Q: The target is a DUF924 domain-containing protein from Pseudomonadota: MFSVMPLVHAEGPGHRERLERVVALAERIAREVPEPLRPLHEFSAGQARGHLDVITRFGRFPHRNPILGRASTPEEEAYLAKGDFVHQRRMP

The starting design is a 67-residue minibinder: SKKSKLSKEEIFEIIETLLLLFAAFGAKGEDIERYLKLAAKEFDLSKEDYELLQKSAKEALKIYKNQ

Predicted starting complex, target first:
């Protein structure tokens, strides 16, 4: 079990790098699993990549701004208004 | 690619990594159990191994329950 998984949501220094390592592992495993399991593993790798993209773009998860009591930037407001969030997608 | 038999350690690494990814990125216990049943069939897991992985899944969900 790799040591960075508990920290995949920990915003701040090193967050993007930890997600990059998680994405690399998840994508490697998706290539290695038997075909019947591959769609679920590909979905999970895509979830990891989607979360990485949000952190790369904003440095934080904008959907958490209201819960954390922090103001959203105009770019984050546009993102939130679209409503297509990776964290809300369902496993197939 | 190889079609060689995976070791028990490799199988557990694959399954436990996915369990942590599911827990971290919002999968529900029902989805995790569905995956475990599919993996148990695909890898021909013993009842003992299946139950150990169910325990691992519960631990993973505890780690991320408020994320």
């Amino acid at each position: 079990m790799f040591s960075v998984m508990p920290l995949v949501h920990a915003e701040g220094p090193g967050h993007r790098e930890r997600l990059e390592r998680v994405v690399a592992l998840a994508e490697r495993i998706a290539r290695e699993v038997p075909e019947p399991l591959r769609p679920l593993h590909e979905f999970s790798a895509g979830q990891a990549r989607g979360h990485l993209d949000v952190i790369t773009r904003f440095g934080r998860f904008p959907h958490r701004n209201p819960i954390l009591g922090r103001a959203s930037t105009p770019e984050e407001e546009a993102y939130l208004a679209k409503g297509d969030f990776v964290h809300q997608r369902r496993m197939p | 690619s190889k079609k060689s038999k995976l070791s028990k350690e490799e199988i557990f690494e694959i399954i436990e990594t996915l369990l942590l990814l599911f827990a971290a990125f919002g999968a529900k216990g029902e989805d995790i159990e569905r995956y475990l049943k599919l993996a148990a069939k695909e890898f021909d897991l013993s009842k003992e191994d299946y139950e150990l992985l169910q325990k691992s899944a519960k631990e993973a969900l505890k780690i991320y329950k408020n994320q």

Where do they meet?

A: The structures and binding outcomes described here are all computed, not measured. The binder's first helix lies along target Met5, Leu25, Ile29 and Ser44, placing binder Phe25 among target Val8, Gln47, Ala48 and His51. Its second helix covers target Pro34, Pro36, Leu37, Leu40 and His41 and reaches Met91. Its third meets target Met5, Pro6 and His9.

Q: With that design as the parent sequence, what do the binder replacements Ala24Ser and Phe25Arg do?

A: Predicted affinity falls sharply. In the parent, Ala24 makes a backbone hydrogen bond to target His9, and Phe25 occupies a partly nonpolar pocket. Burying a charge there may be costly, but the candidate has no reliable pose to confirm it.

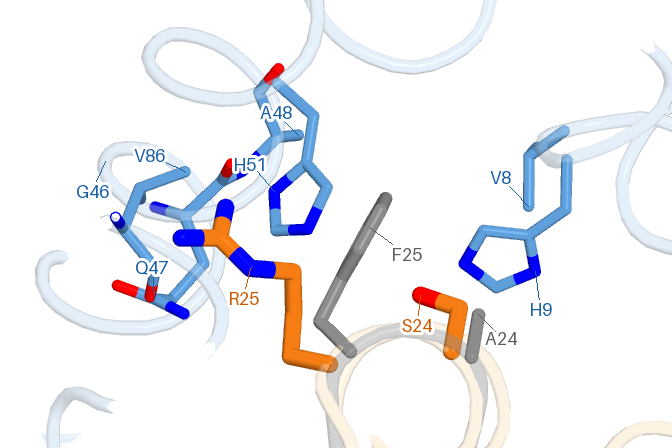
Phe25Arg and Ala24Ser overlaid on the parent pose, with old side chains gray, new ones orange and target residues, including Val8, His9 and His51, blue. Throughout, dashed lines are the polar contacts of just the one model drawn; some don't hold up in repeat predictions, and the text doesn't count them.

Q: What about Arg34Met with Glu42Leu, in the second helix?

A: This candidate ranks far worse. The parent's Arg34 hydrogen-bonds to the backbone of target Pro92, while Glu42 rests against target Pro36 and Leu37. The new contacts are too uncertain to assign blame.

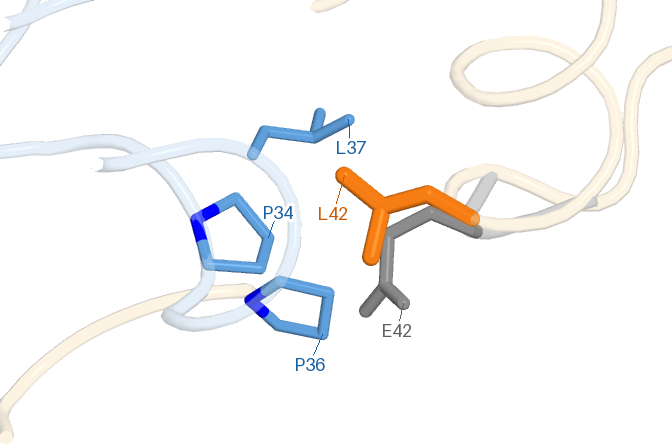
Glu42Leu overlaid on the parent pose, beside target Pro34, Pro36 and Leu37.

Q: And Phe22Ile with Asp31Glu?

A: The pair is predicted to bind much worse. Both original residues touch target Met91, and Phe22 also meets target Ser44. Their shapes may matter, though no dependable pose emerges.

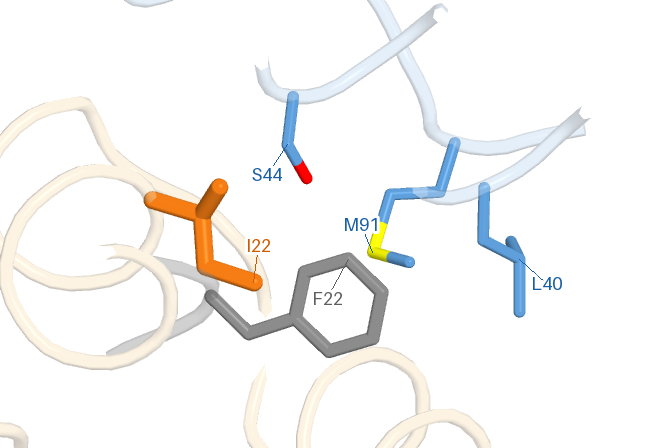
Phe22Ile near target Leu40, Ser44 and Met91.

Q: How do Leu21Phe and Ala24Leu fare in the first helix?

A: They come out behind in the prediction. Leu21 normally fits between target Met5, Ala26 and Ser44, with Ala24 beside target His9. Larger side chains may crowd this face, but their placement is unresolved.

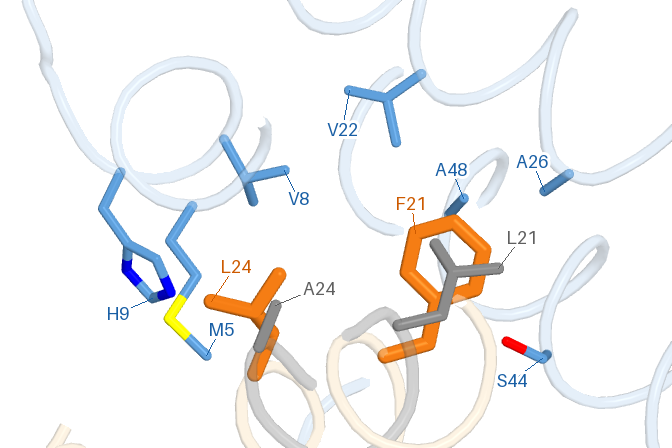
Leu21Phe and Ala24Leu among target Met5, His9, Ala26 and Ser44.

Q: What if Leu21Phe comes with Phe22Trp?

A: That also ranks worse. Both parent residues lie against target Ser44, so enlarging them together could overfill the space. Again, there is no trustworthy pose to check.

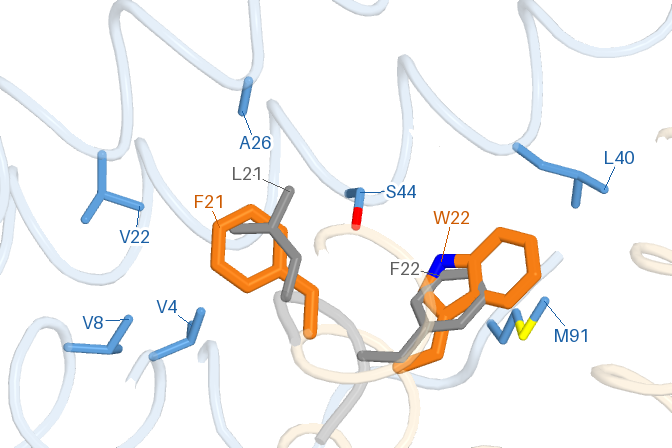
Leu21Phe and Phe22Trp near target Ala26, Ser44 and Met91.

Q: What happens with Leu20His and Ala39Ile?

A: Predicted affinity drops steeply. The parent's Leu20 lies against target Met1 and Met5, and Ala39 just grazes target Leu37. Polar histidine may suit the methionines poorly, or isoleucine may need too much room; the uncertain structure cannot say.

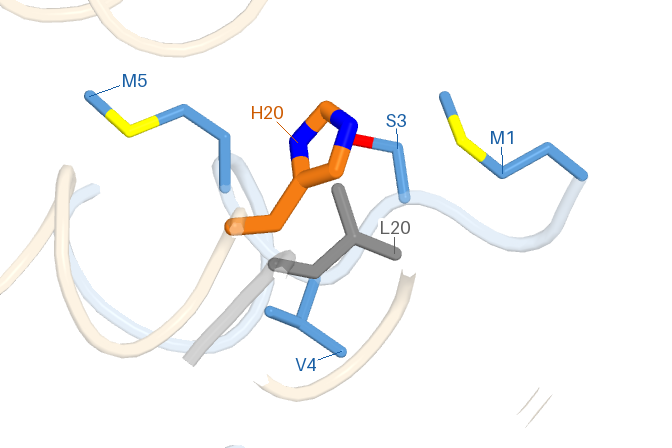
Leu20His beside target Met1, Ser3, Val4 and Met5.

Q: What does Ala24Glu do alone?

A: It ranks about the same, so the parent sequence stays. Glutamate hydrogen-bonds to target His9 and the Val8 backbone and leans on Val8, while binder Phe25 gains target His9. The cost of stripping water from a carboxylate may cancel those gains.

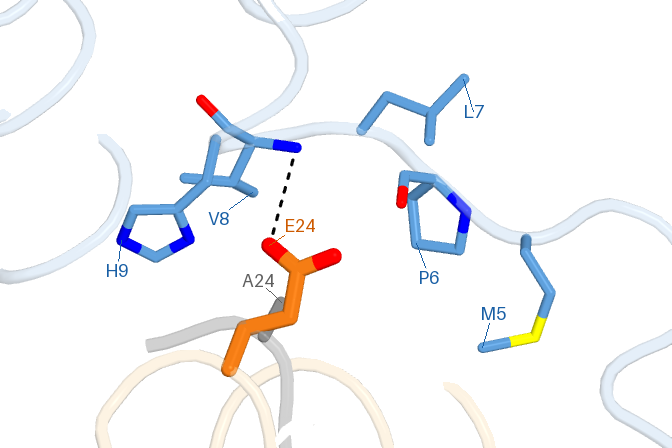
Ala24Glu next to target Val8 and His9.

Q: And Glu42Val with Phe43Tyr, in the second helix?

A: This candidate is predicted to bind better and becomes the parent sequence. Val42 keeps target Pro36 and Leu37 and adds Pro34, while Tyr43 retains phenylalanine's contacts with target Pro34 and Leu37. Elsewhere, binder Gln67 gains a hydrogen bond to target His9, and Ile14 loses target Val33. Valine plausibly suits this nonpolar patch better than glutamate, although neither replacement is isolated.

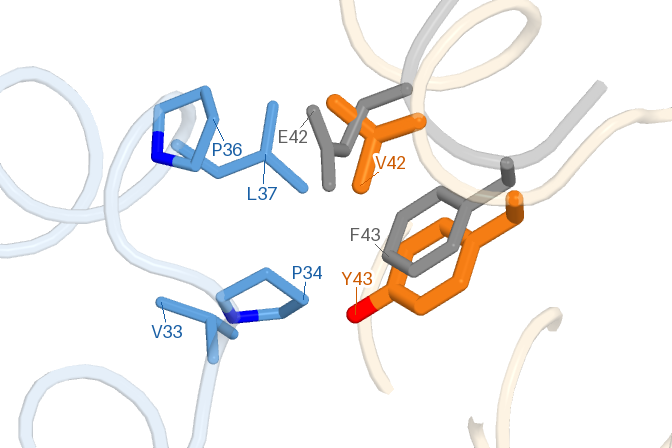
Glu42Val and Phe43Tyr beside target Pro34, Pro36 and Leu37.

Q: What follows from Phe22Trp and Tyr35Asn?

A: They are expected to reduce affinity greatly. Trp22 keeps target Met91, adds Leu40 and hydrogen-bonds to Ser44. Asn35 reaches target Met91 and the Pro92 backbone, but gives up tyrosine's packing against target Leu37 and His41 and its hydrogen bond to His41. That loss may outweigh the gains, which include a salt bridge from binder Asp31 to target Arg90.

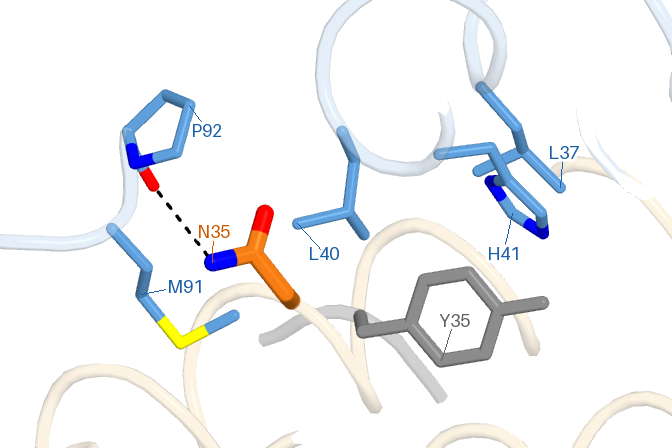
Tyr35Asn among target Leu37, His41, Met91 and Pro92.

Q: How about Leu21Tyr with Tyr43Met?

A: The candidate falls far behind in the prediction. The parent's Leu21 touches target Met5 and Ser44, and Tyr43 covers target Pro34 and Leu37. No clear pose results, but another setback with a ring at position 21 suggests limited room.

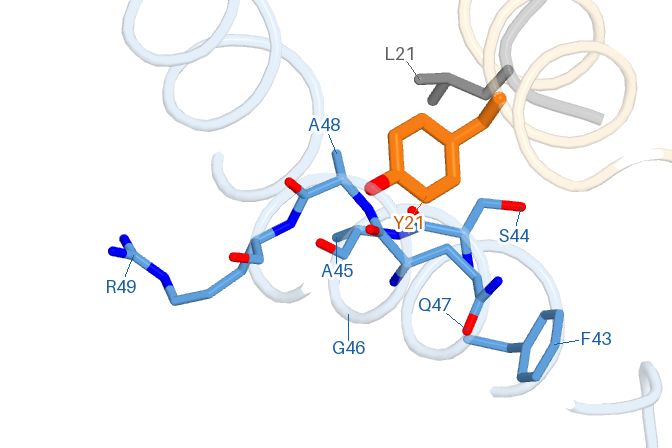
Leu21Tyr overlaid on the parent pose, near target Ser44, Gln47 and Ala48.

Q: And Leu20Phe with Phe22Tyr?

A: Predicted affinity is essentially unchanged, and neither is kept. Phe20 meets target Phe2 and Met5, and Tyr22 meets target Ser44 and Met91, just as their predecessors do. Binder Arg34 loses its hydrogen bond to target Pro92.

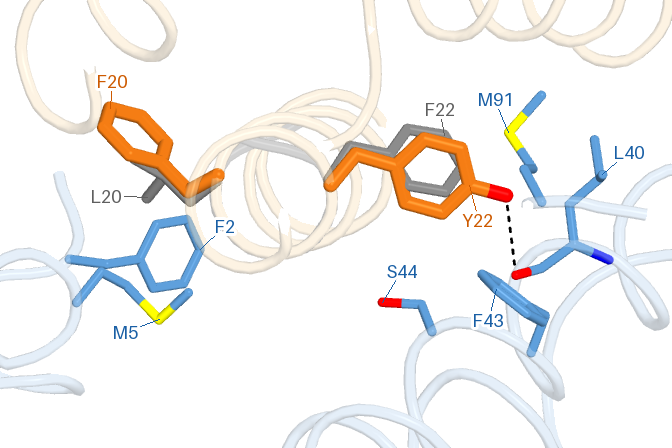
Phe22Tyr and Leu20Phe with target Phe2, Met5, Ser44 and Met91.

Q: What does Ala27Gln do, in the loop after the first helix?

A: Predicted affinity rises, and the replacement is carried forward. Alanine has no lasting contact, whereas glutamine reaches target Phe43 and Met91 and hydrogen-bonds to the Met91 backbone. Its length and amide apparently put an idle position to use. Binder Phe22, Phe25 and Arg34 also gain contacts.

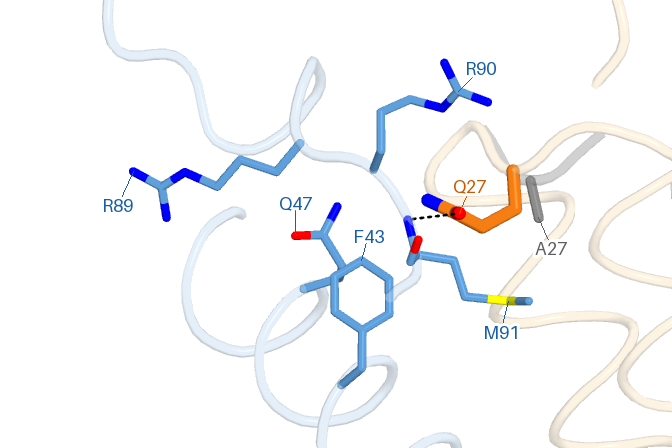
Ala27Gln near target Phe43, Arg90 and Met91.

Q: What about Leu20Phe with Phe25Gln?

A: They come out about level in the prediction, leaving the parent sequence in place. Phe20 adds target Phe2 to Met5. Gln25 keeps target Gln47 but trades Leu19, Ala48 and His51 for hydrogen bonds to Ser44. A neutral polar residue thus seems tolerable here, at least alongside Phe20.

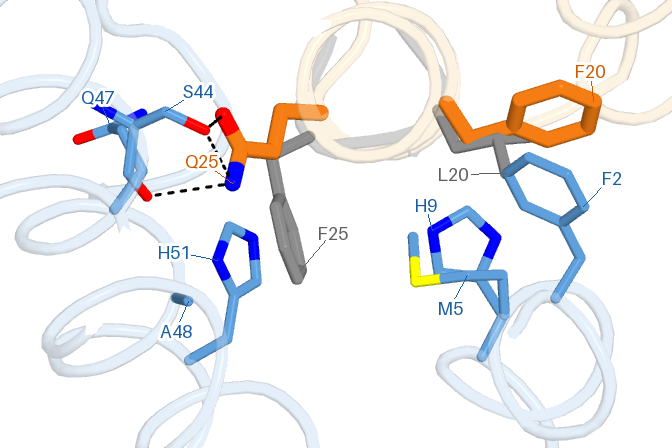
Phe25Gln and Leu20Phe with target Phe2, Met5, Ser44 and Gln47.

Q: And Phe25Lys with Leu38Ile?

A: This pair ranks far worse. It removes the ring beside target Ala48 and His51 and reshapes a side chain touching target Leu37. The new arrangement is uncertain, but lysine, like arginine, may bring an unwelcome positive charge to the pocket.

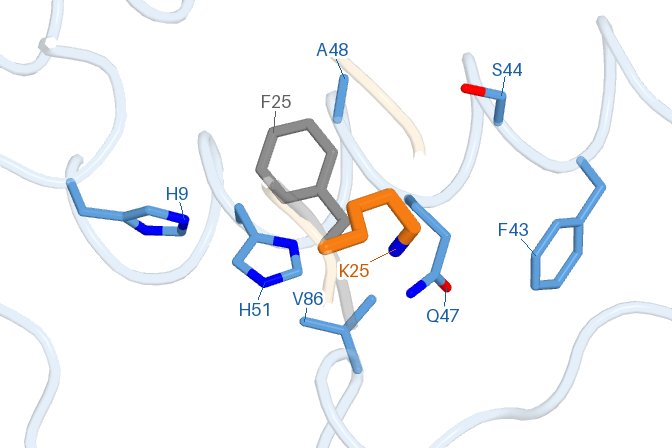
Phe25Lys overlaid on the parent pose, near target Gln47, Ala48 and His51.

Q: How do Ser1Met and Tyr43Ile compare with the parent?

A: The candidate is predicted to bind far worse. Binder position 1 has no stable contact either way. Ile43 only brushes target Pro34, where tyrosine covers both Pro34 and Leu37, so losing the ring is the likelier cause. Contacts along the first helix also shift.

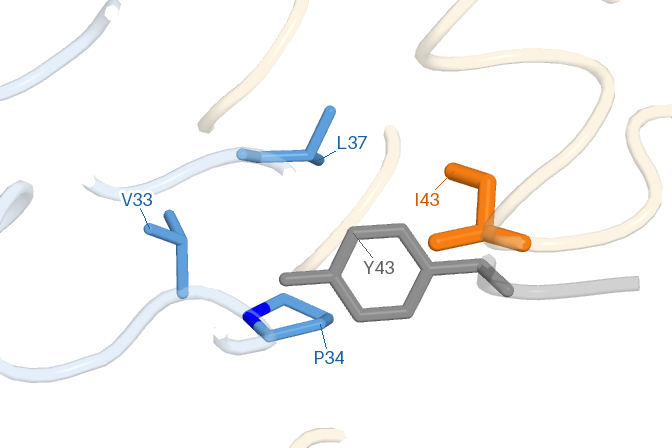
Tyr43Ile beside target Val33, Pro34 and Leu37.

Q: What about Glu10Arg and Leu18Gln, in the first helix?

A: They are expected to enhance affinity, and both join the parent sequence. Glu10 has no steady partner, but Arg10 forms a salt bridge with target Glu32. Gln18 preserves leucine's packing against target His41 and adds hydrogen bonds to His41 and Ser44. Either polar match could explain the gain, which comes despite binder Phe22 losing target Phe43 and Ser44.

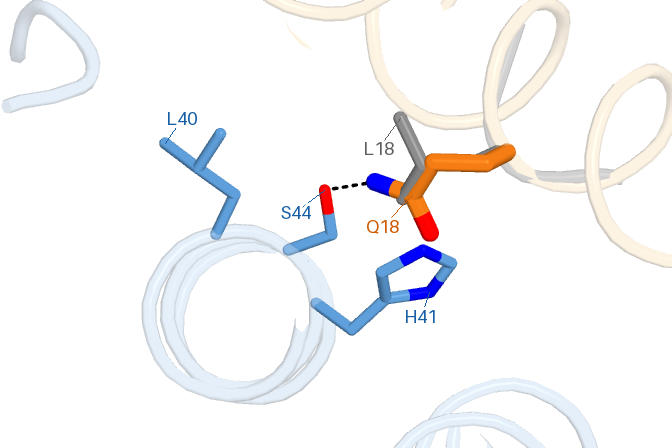
Leu18Gln with target Leu40, His41 and Ser44.

Q: And Leu20Tyr with Ile63Glu?

A: The pair comes out ahead in the prediction and is kept. Tyr20 lies against target Met1 and Ser3 instead of Met5. In the third helix, where the parent's Ile63 has no persistent contact, Glu63 touches target Met5 and hydrogen-bonds to Ser3. Together they may hold the target's N-terminus better, although binder Tyr64 loses its hydrogen bond to the Met5 backbone.

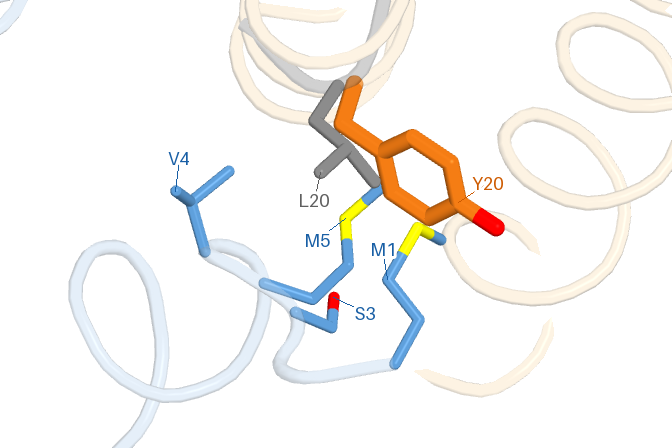
Leu20Tyr beside target Met1, Ser3 and Met5.

Q: What do Glu16Leu and Glu30Met do?

A: Predicted affinity falls a long way. Leu16 contacts target Phe2, where glutamate only skims Met1, but Met30 in the second helix forfeits a salt bridge to target Arg90 and finds no substitute. Binder Tyr20 and Leu21 lose contacts too. The new packing seems unable to repay those losses.

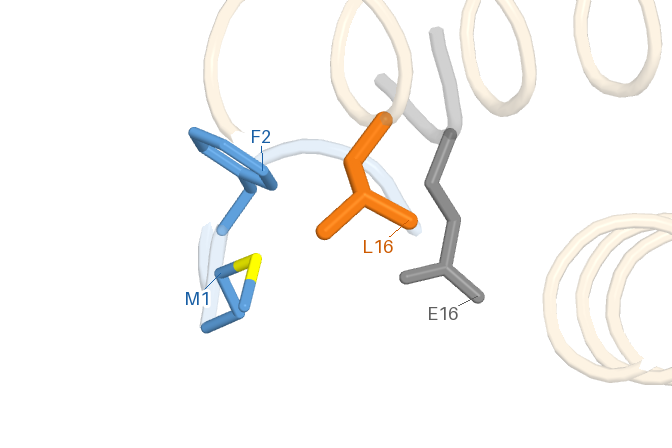
Glu16Leu near target Met1 and Phe2.

Q: And Gln27Asp with Ala39Phe?

A: This candidate ranks much worse. Asp27 loses glutamine's packing against target Phe43, Arg90 and Met91 and its hydrogen bonds to the Arg89 and Met91 backbones. Phe39 touches target Leu37, as alanine does. Aspartate is shorter and lacks an amide donor, which may explain the result, though phenylalanine's bulk could contribute.

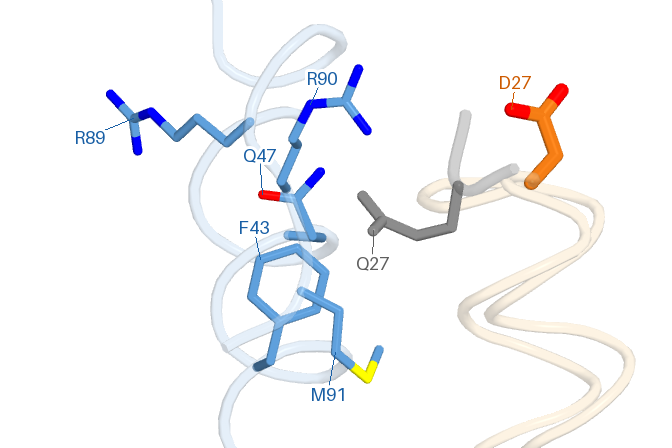
Gln27Asp near target Phe43, Arg89, Arg90 and Met91.

Q: Which design is best overall?

A: The one carrying Glu10Arg, Leu18Gln, Leu20Tyr, Ala27Gln, Glu42Val, Phe43Tyr and Ile63Glu, which is predicted to bind far better than the start and has a confidently modelled interface: SKKSKLSKERIFEIIETQLYLFAAFGQKGEDIERYLKLAAKVYDLSKEDYELLQKSAKEALKEYKNQ

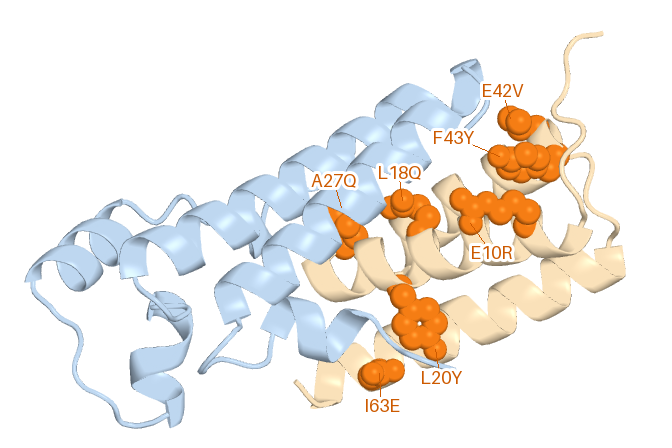
The final complex, with the target pale blue, the binder pale orange and side chains that differ from the start as orange spheres.

Q: So what does this target want from a binder?

A: The predictions favor nonpolar packing supported by well-placed polar groups. In the binder's first helix, that means leucine at 21, phenylalanine or possibly tyrosine at 22, and phenylalanine at 25, where glutamine also seems tolerated. In the second, Val42 and Tyr43 cover the target's Pro34 and Leu37 patch, while Tyr35 engages target His41.

The clearest polar gain is Gln27, reaching the backbone around target Met91. The predictions also favor Arg10 opposite target Glu32, Gln18 beside target His41 and Ser44, acidic residues at 30 and 31 near target Arg90, and Tyr20 with Glu63 at the target's N-terminus.

They disfavor candidates with rings at 21, positive charge at 25, aspartate at 27, no acid at 30, bulk at 39, or no ring at 35 or 43. Those warnings all rest on paired replacements, so each remains an inference.